Client: What surface of the target does the binder cover? The target is a bacterial sensory transduction regulator from Selenomonadaceae, and the binder is a 70-residue minibinder.

Target: MAEEKKGVETNTKALQFQEFLMENEIDVFSTESTDDARQTVIFRSRIEACGQILPMAIFIDTSIFTIIRTQIIAALPADRQPRIKAYLNELNLRFKIFKYYMRDDGTVFLEVCLPFVDETFDSKMVQLILSVIVQHLEDTYEEIMGHIWGGE

Starting binder: SVEEAFRRLSEEQQEEVRELVEMAREGVELEAIQDELMGFMDELRLPPQERFRVWNIAMELVGQARRERQ

Here is the predicted structure of the unmutated complex.
């Protein structure tokens, strides 16, 4: 049946990233392949920033968009959500490439979207952007914490 | 892992988190669990860094317990 399979796209960007990880002996990711229409591969790890260890995942599929998602804080209480949403909007206005958003349960994420076609996919750029995310969090940590935990 | 992070909490913090997880298993509403944790952190006057750490660990484990109850 392999000869008669439908035109399921091969996710060459994910294969390239896996190869990059192996060649550079980067073993901090767990990898999950999904069987969805875009053949998404999820590389899960954690980012260490500001003395915190934050869950992070890289989503590579057959679209032109690679997503790096970092969980900033879990499940903020409903009474804090409106004020924090307003603050996230300010962060989004201030920074060029970061998308801060809150899910319905109050969990806050930071995402970066990198456009790549297969021919331009660059694993080193993904790694560089991870460093940019770490530095950004190091720079804004106390401000974010003050908004979440400060009643001032 | 969240389990490793949990073990690095103080014994007092670990006990609080276990209580919150048990509340979740018993079907206590999330808002009440969050209120309990906020009170705990306020009573101990935890600094922002500790609040951030304890909160994230607790909410992850509580979330797991709530999904298992479903």
């Amino acid at each position: 049946m392999a000869e008669e399979k439908k035109g399921v796209e091969t996710n060459t960007k994910a294969l390239q990233f896996q190869e990059f990880l192996m060649e550079n002996e980067i073993d901090v990711f767990s990898t999950e392949s999904t069987d969805d229409a875009r053949q998404t591969v999820i590389f899960r790890s954690r980012i260490e920033a500001c003395g915190q260890i934050l869950p992070m995942a890289i989503f590579i599929d057959t679209s032109i968009f690679t997503i790096i998602r970092t969980q900033i804080i879990a499940a903020l209480p409903a009474d804090r959500q409106p004020r924090i949403k307003a603050y996230l909007n300010e962060l989004n206005l201030r920074f060029k490439i970061f998308k801060y958003y809150m899910r319905d349960d109050g969990t806050v994420f930071l995402e970066v979207c990198l456009p790549f076609v297969d021919e331009t996919f660059d694993s080193k750029m993904v790694q560089l952007i991870l460093s940019v995310i770490v530095q950004h969090l190091e720079d804004t940590y106390e401000e974010i914490m003050g908004h979440i935990w400060g009643g001032e | 892992s969240v389990e490793e992070a949990f073990r690095r909490l103080s014994e007092e913090q670990q006990e609080e988190v276990r209580e919150l997880v048990e509340m979740a298993r018993e079907g206590v509403e999330l808002e009440a669990i969050q209120d309990e944790l906020m009170g705990f952190m306020d009573e101990l006057r935890l600094p922002p860094q500790e609040r951030f750490r304890v909160w994230n660990i607790a909410m992850e484990l509580v979330g797991q317990a709530r999904r298992e109850r479903q």

Consultant: It covers a largely hydrophobic patch formed by target I72, I73, M145 and W149, bordered by Q52 and a loop carrying A74, A75 and P77. The binder meets it with its third and fourth helices. Every structure and binding effect we discuss comes from a model, and none is an experimental measurement.

Client: The first trial is Q34→L. Binder Q34 hydrogen-bonds to the backbone of target A75. What happens?

Consultant: Predicted binding is greatly reduced, and no reliable pose emerges. Leucine's side chain cannot hydrogen-bond, so this loop probably needs a polar partner.

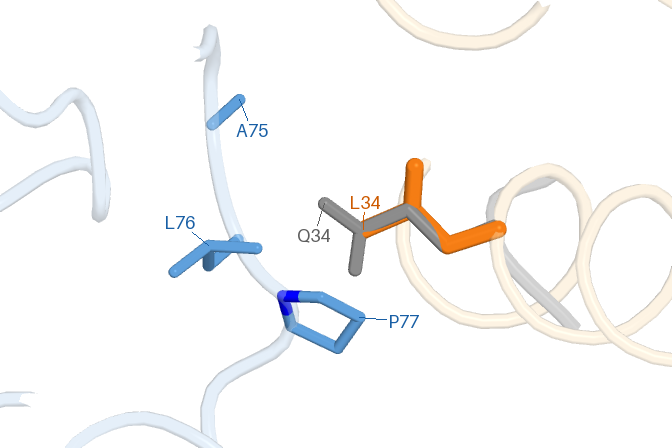
Q34→L near target A75, L76 and P77, with the old side chain gray, the new one orange and target residues blue. Only one of the repeated predictions is pictured each time, with dashes for its possible hydrogen bonds; the discussion ignores those that don't recur across predictions.

Client: What about P48→W with N56→V? Binder P48 rests on target M145 and W149, while N56 touches target I73 and bonds to the A74 backbone.

Consultant: The pair scores far below the start, with no dependable placement. Tryptophan adds bulk and valine removes a hydrogen-bonding group, and either could be responsible.

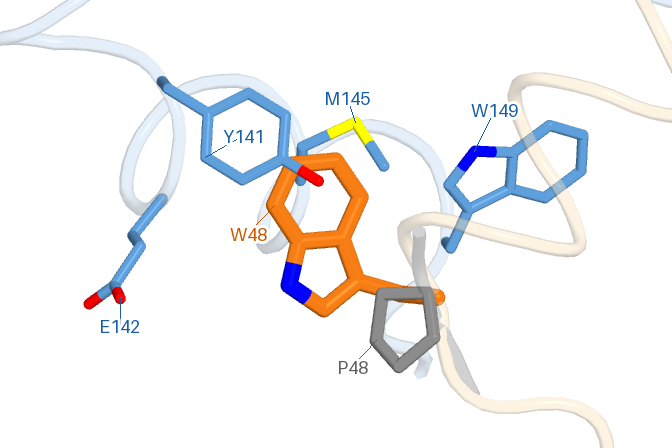
P48→W, overlaid on the earlier pose, beside target Y141, M145 and W149.

Client: And P48→H with F52→L? Binder F52 lies against target Q52, I72, I73 and M145.

Consultant: Predicted binding is improved, making this the incumbent, the best design so far. H48 keeps proline's partners, and L52 trades target I72 for W149. Binder Q49 and R53 gain bonds to the backbone of target C50 and G51, respectively, though N56 stops packing against I73. The helix may seat better, but neither mutation can take the credit alone.

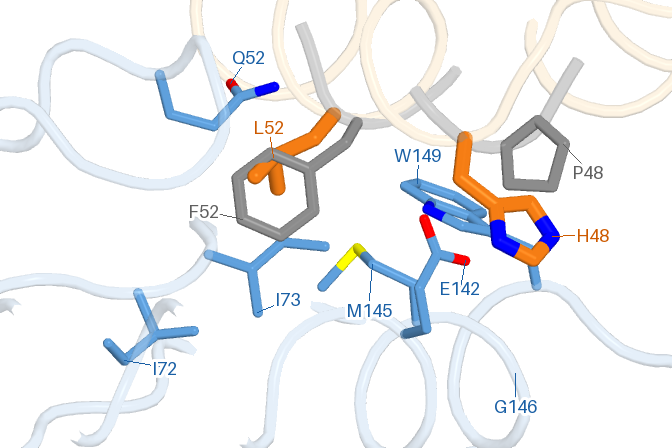
F52→L and P48→H among target Q52, I72, I73, M145 and W149.

Client: Binder R53 now bonds to the target G51 backbone. What does R53→A do?

Consultant: Predicted affinity is essentially unchanged, so the incumbent stays. Alanine only grazes target Q52, which suggests that the arginine's bond contributes little.

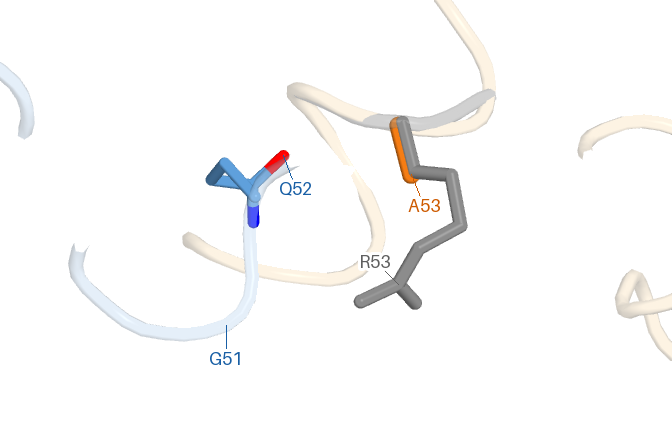
R53→A beside target G51 and Q52.

Client: Next is Q49→S with R51→L. Binder Q49 bonds to the target C50 backbone, packs against Y141, and uses its own backbone to bond to Q52 and Y141. Binder R51 lies on target W149.

Consultant: This is a much poorer predicted binder than the incumbent, and its pose is uncertain. Arginine can lay its chain and positive charge across a tryptophan ring. Leucine may be an inadequate substitute, though this trial cannot separate the mutations.

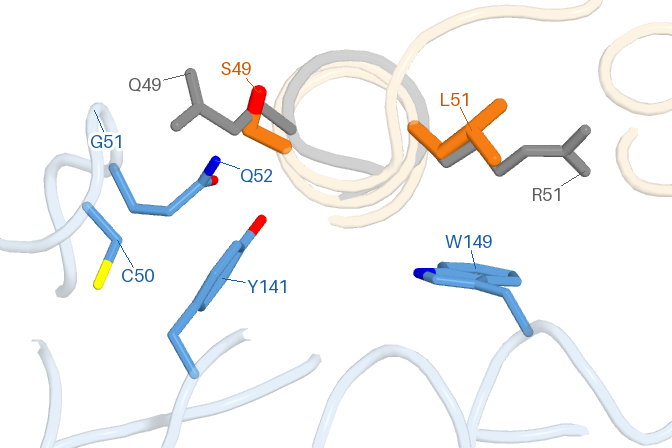
Q49→S and R51→L near target C50, Q52, Y141 and W149.

Client: Suppose Q49→S comes with R53→F, replacing the arginine that reaches target G51?

Consultant: It scores about level with the incumbent and is not adopted. S49 still packs against target Y141, and both new residues bond to target Q52 through their backbones. Serine is tolerated here, which points toward R51→L as the problem in the previous trial.

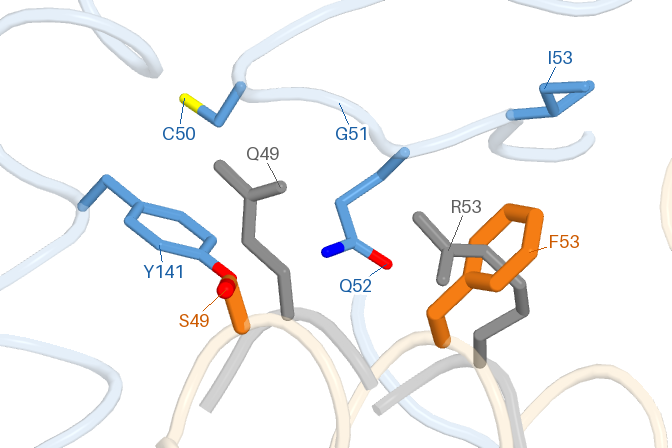
Q49→S and R53→F near target C50, G51, Q52 and Y141.

Client: How about Q34→K with W55→F? Binder Q34 bonds to target A75 and now touches P77. Binder W55 packs against target I73, P77 and W149 and bonds to the A74 backbone.

Consultant: Predicted binding is roughly unchanged, and the incumbent remains. K34 bonds to the backbone of target L76 and D105, and binder E31 reaches the target A78 backbone. F55 lies along target A74 through P77, without tryptophan's hydrogen bond or its I73 and W149 contacts. Gains may offset losses. Unlike leucine, lysine still offers the loop a hydrogen-bond donor.

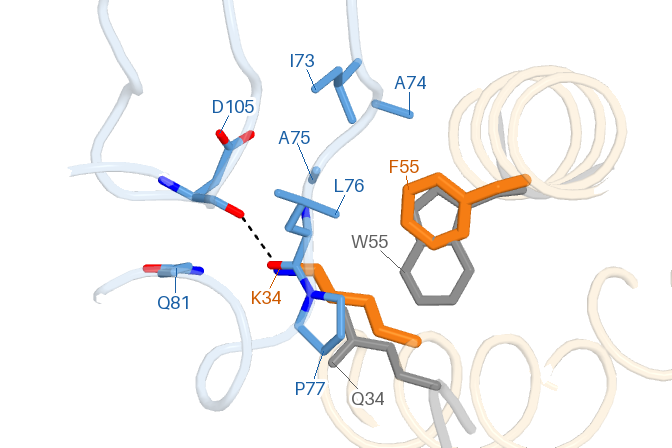
W55→F and Q34→K near target I73, A74 through P77, and D105.

Client: Then L52→S with W55→I? Binder L52 touches target Q52, I73, M145 and W149, sharing I73 and W149 with W55.

Consultant: Predicted affinity falls sharply, and the model finds no convincing pose. Shrinking both side chains probably leaves the hydrophobic center poorly covered.

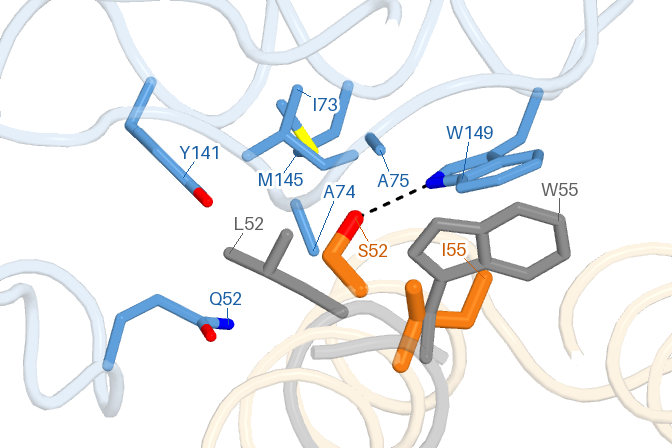
L52→S and W55→I facing target Q52, I73, A74, M145 and W149.

Client: What of Q49→G alone? It removes the side chain that meets target C50 and Y141.

Consultant: It is superior by the score and becomes the incumbent. G49 keeps the backbone bonds to target Q52 and Y141 and loses the other contacts. The main chain seems to do the useful work, and glycine may ease its approach, although the contacts alone do not explain the gain.

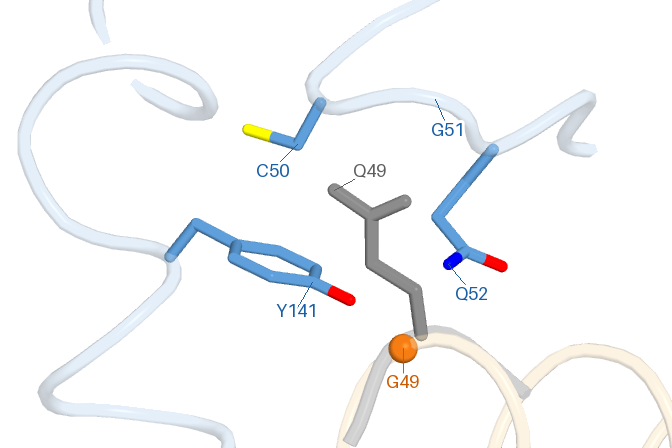
Q49→G beside target C50, G51, Q52 and Y141.

Client: Take M38→S, R51→Y and R53→N together. Binder M38 touches target P77, R80 and W149, R51 lies on W149, and R53 bonds to G51.

Consultant: The variant scores far below the incumbent and cannot be placed with confidence. Position 53 has tolerated other substitutions, so disturbed packing around target W149 is the likelier cause, through either of the other mutations.

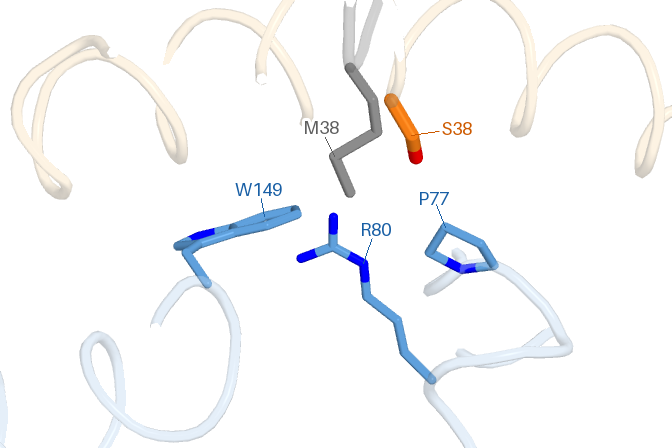
M38→S near target P77, R80 and W149.

Client: And G49→Y with N56→W? Binder G49 makes those backbone bonds to target Q52 and Y141, and N56 bonds to the target A74 backbone.

Consultant: Predicted binding is heavily reduced, with no trustworthy pose. Large rings may not fit where the binder approaches the target so closely, but their effects cannot be separated.

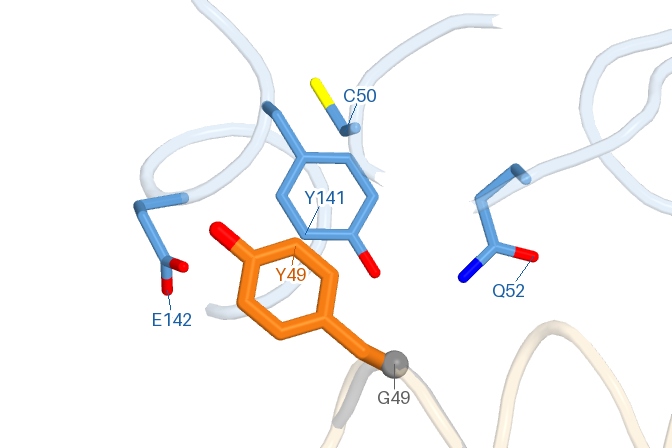
G49→Y, overlaid on the earlier pose, near target C50, Q52 and Y141.

Client: What about L52→H with G63→A? Binder L52 sits among target Q52, I73, M145 and W149, while G63 has no lasting target contact.

Consultant: This is a better predicted binder and takes over as incumbent. H52 keeps leucine's partners, adds packing with target Y141, and hydrogen-bonds to Y141, W149 and the I72 backbone. Binder E60 gains a salt bridge to target R46 and N56 regains I73, while H48 loses M145. Histidine plausibly fills the site while satisfying its polar groups. A63 makes no steady contact, but could contribute by stabilizing the helix.

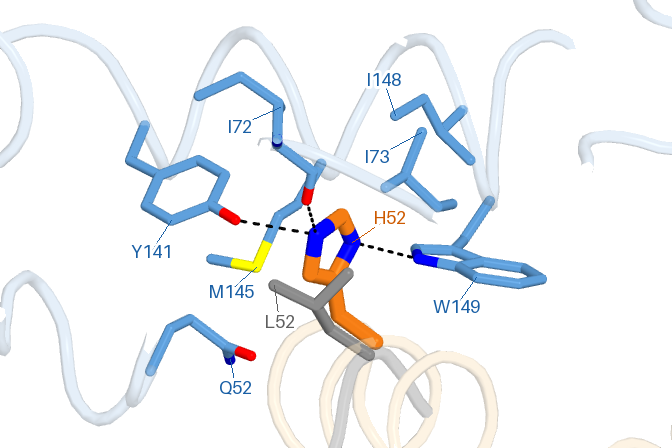
L52→H among target Q52, I72, I73, Y141, M145 and W149.

Client: Now Q34→E, H48→E and R53→D. Binder Q34 bonds to target A75, H48 rests on target W149, and R53 bonds to target G51 and Q52.

Consultant: Predicted affinity drops steeply, and no clear pose is found. The target is already acidic overall and may repel the added charges. Glutamate also normally cannot donate a hydrogen bond as glutamine does. No single mutation can be blamed.

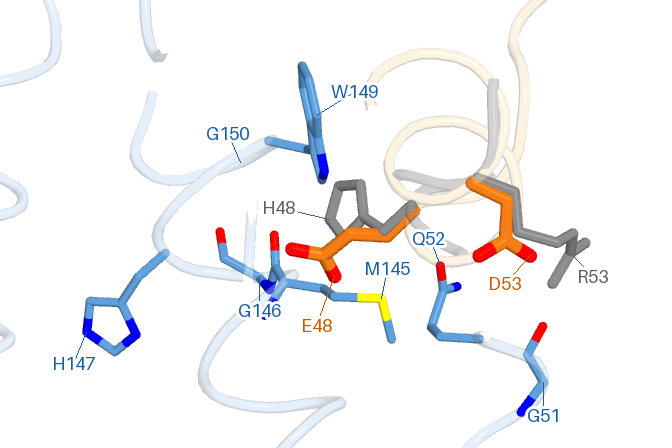
H48→E and R53→D, overlaid on the earlier pose, near target G51, Q52, M145 and W149.

Client: How do R67→A and E68→A fare? Neither binder residue has a steady target contact.

Consultant: Predicted binding is about the same, so the incumbent is kept. The alanines make no lasting contact either, consistent with this end of the helix lying outside the interface.

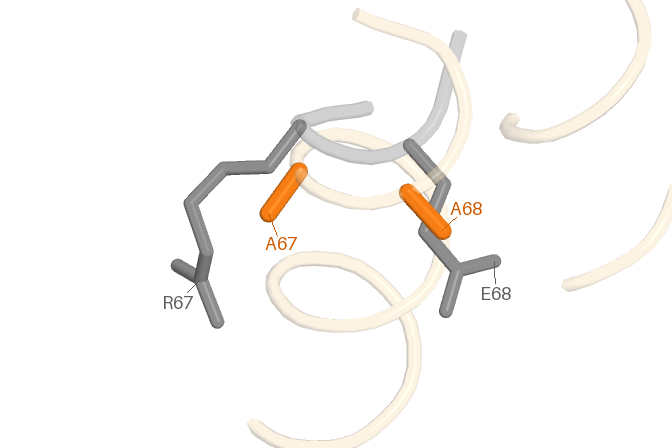
R67→A and E68→A, with no target residue close enough to draw.

Client: What about H48→D with N56→V? Binder H48 touches target W149. N56 now bonds to the backbone of target I72 and A74 and packs against I73.

Consultant: The pair is far inferior by the score. D48 contacts target M145 and W149, but V56 only brushes I73 and loses the hydrogen bonds. That loss may be costly, as may placing a carboxylate against hydrophobic side chains.

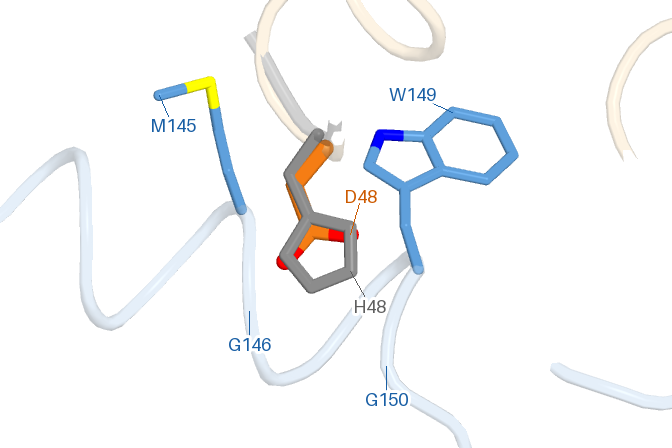
H48→D near target M145, G146, W149 and G150.

Client: And M38→P with H48→W? Binder M38 packs against target R80 and W149, and H48 against W149.

Consultant: It scores far below the incumbent. W48 spreads over target M145, G146, W149 and G150, but P38 has no steady contact, and binder M59 loses target A75. Proline may distort the third helix. Tryptophan at 48 has also appeared in another much poorer predicted binder, so it remains suspect despite its broad contact.

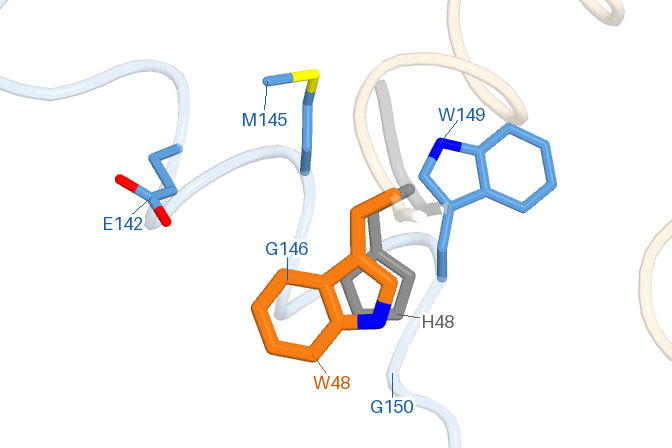
H48→W near target M145, G146, W149 and G150.

Client: What happens with A5→L, E26→Q and M38→L? Binder A5 and E26 have no steady target contact, and M38 lies against target R80 and W149.

Consultant: Predicted affinity rises, and all three are carried forward. L5 brings the first helix against target R46 and I53. Q26 stays out of contact, L38 only lightly touches target P77, R80 and W149, and binder H52 loses Y141. The added packing may help, as may removing a negative charge, but no variant isolates either effect.

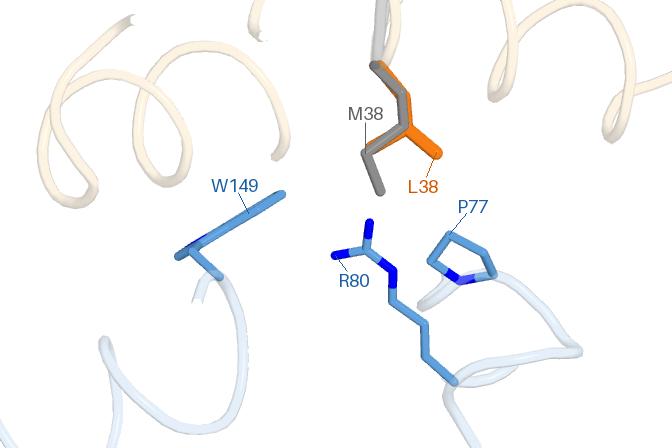
M38→L near target P77, R80 and W149.

Client: Which design is best overall?

Consultant: That one. It carries A5→L, E26→Q, M38→L, P48→H, Q49→G, F52→H and G63→A, scores far above the start, and has a confidently predicted interface.

Final binder: SVEELFRRLSEEQQEEVRELVEMARQGVELEAIQDELLGFMDELRLPHGERHRVWNIAMELVAQARRERQ

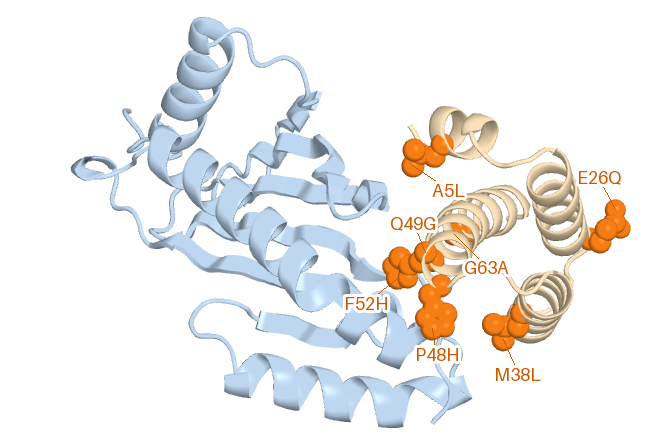
The final complex, with the target pale blue, the binder pale orange and side chains that differ from the start as orange spheres.

Client: So what does this target want from a binder?

Consultant: The predictions favor covering target I73, M145 and W149 while hydrogen-bonding to the exposed backbone nearby. Binder H52 and W55 do both, with M41, H48 and R51 also surrounding W149. Phenylalanine at 55 is tolerated alongside K34.

Along target I72 through A75, they favor a hydrogen-bond donor at binder 34 and keeping asparagine at 56, with M59 packing beside them. Glycine suits 49, where the backbone makes the bond. At the edge, binder L5 and E60 meet target R46, and a helix-friendly hydrophobic residue suits 38. Positions 53, 67 and 68 look permissive.

Leucine at 34 is the clearest thing to avoid. On evidence from combined mutations, the predictions also disfavor shrinking 52 and 55 together, replacing R51 or N56, tryptophan or acids at 48, tyrosine at 49, and serine or proline at 38.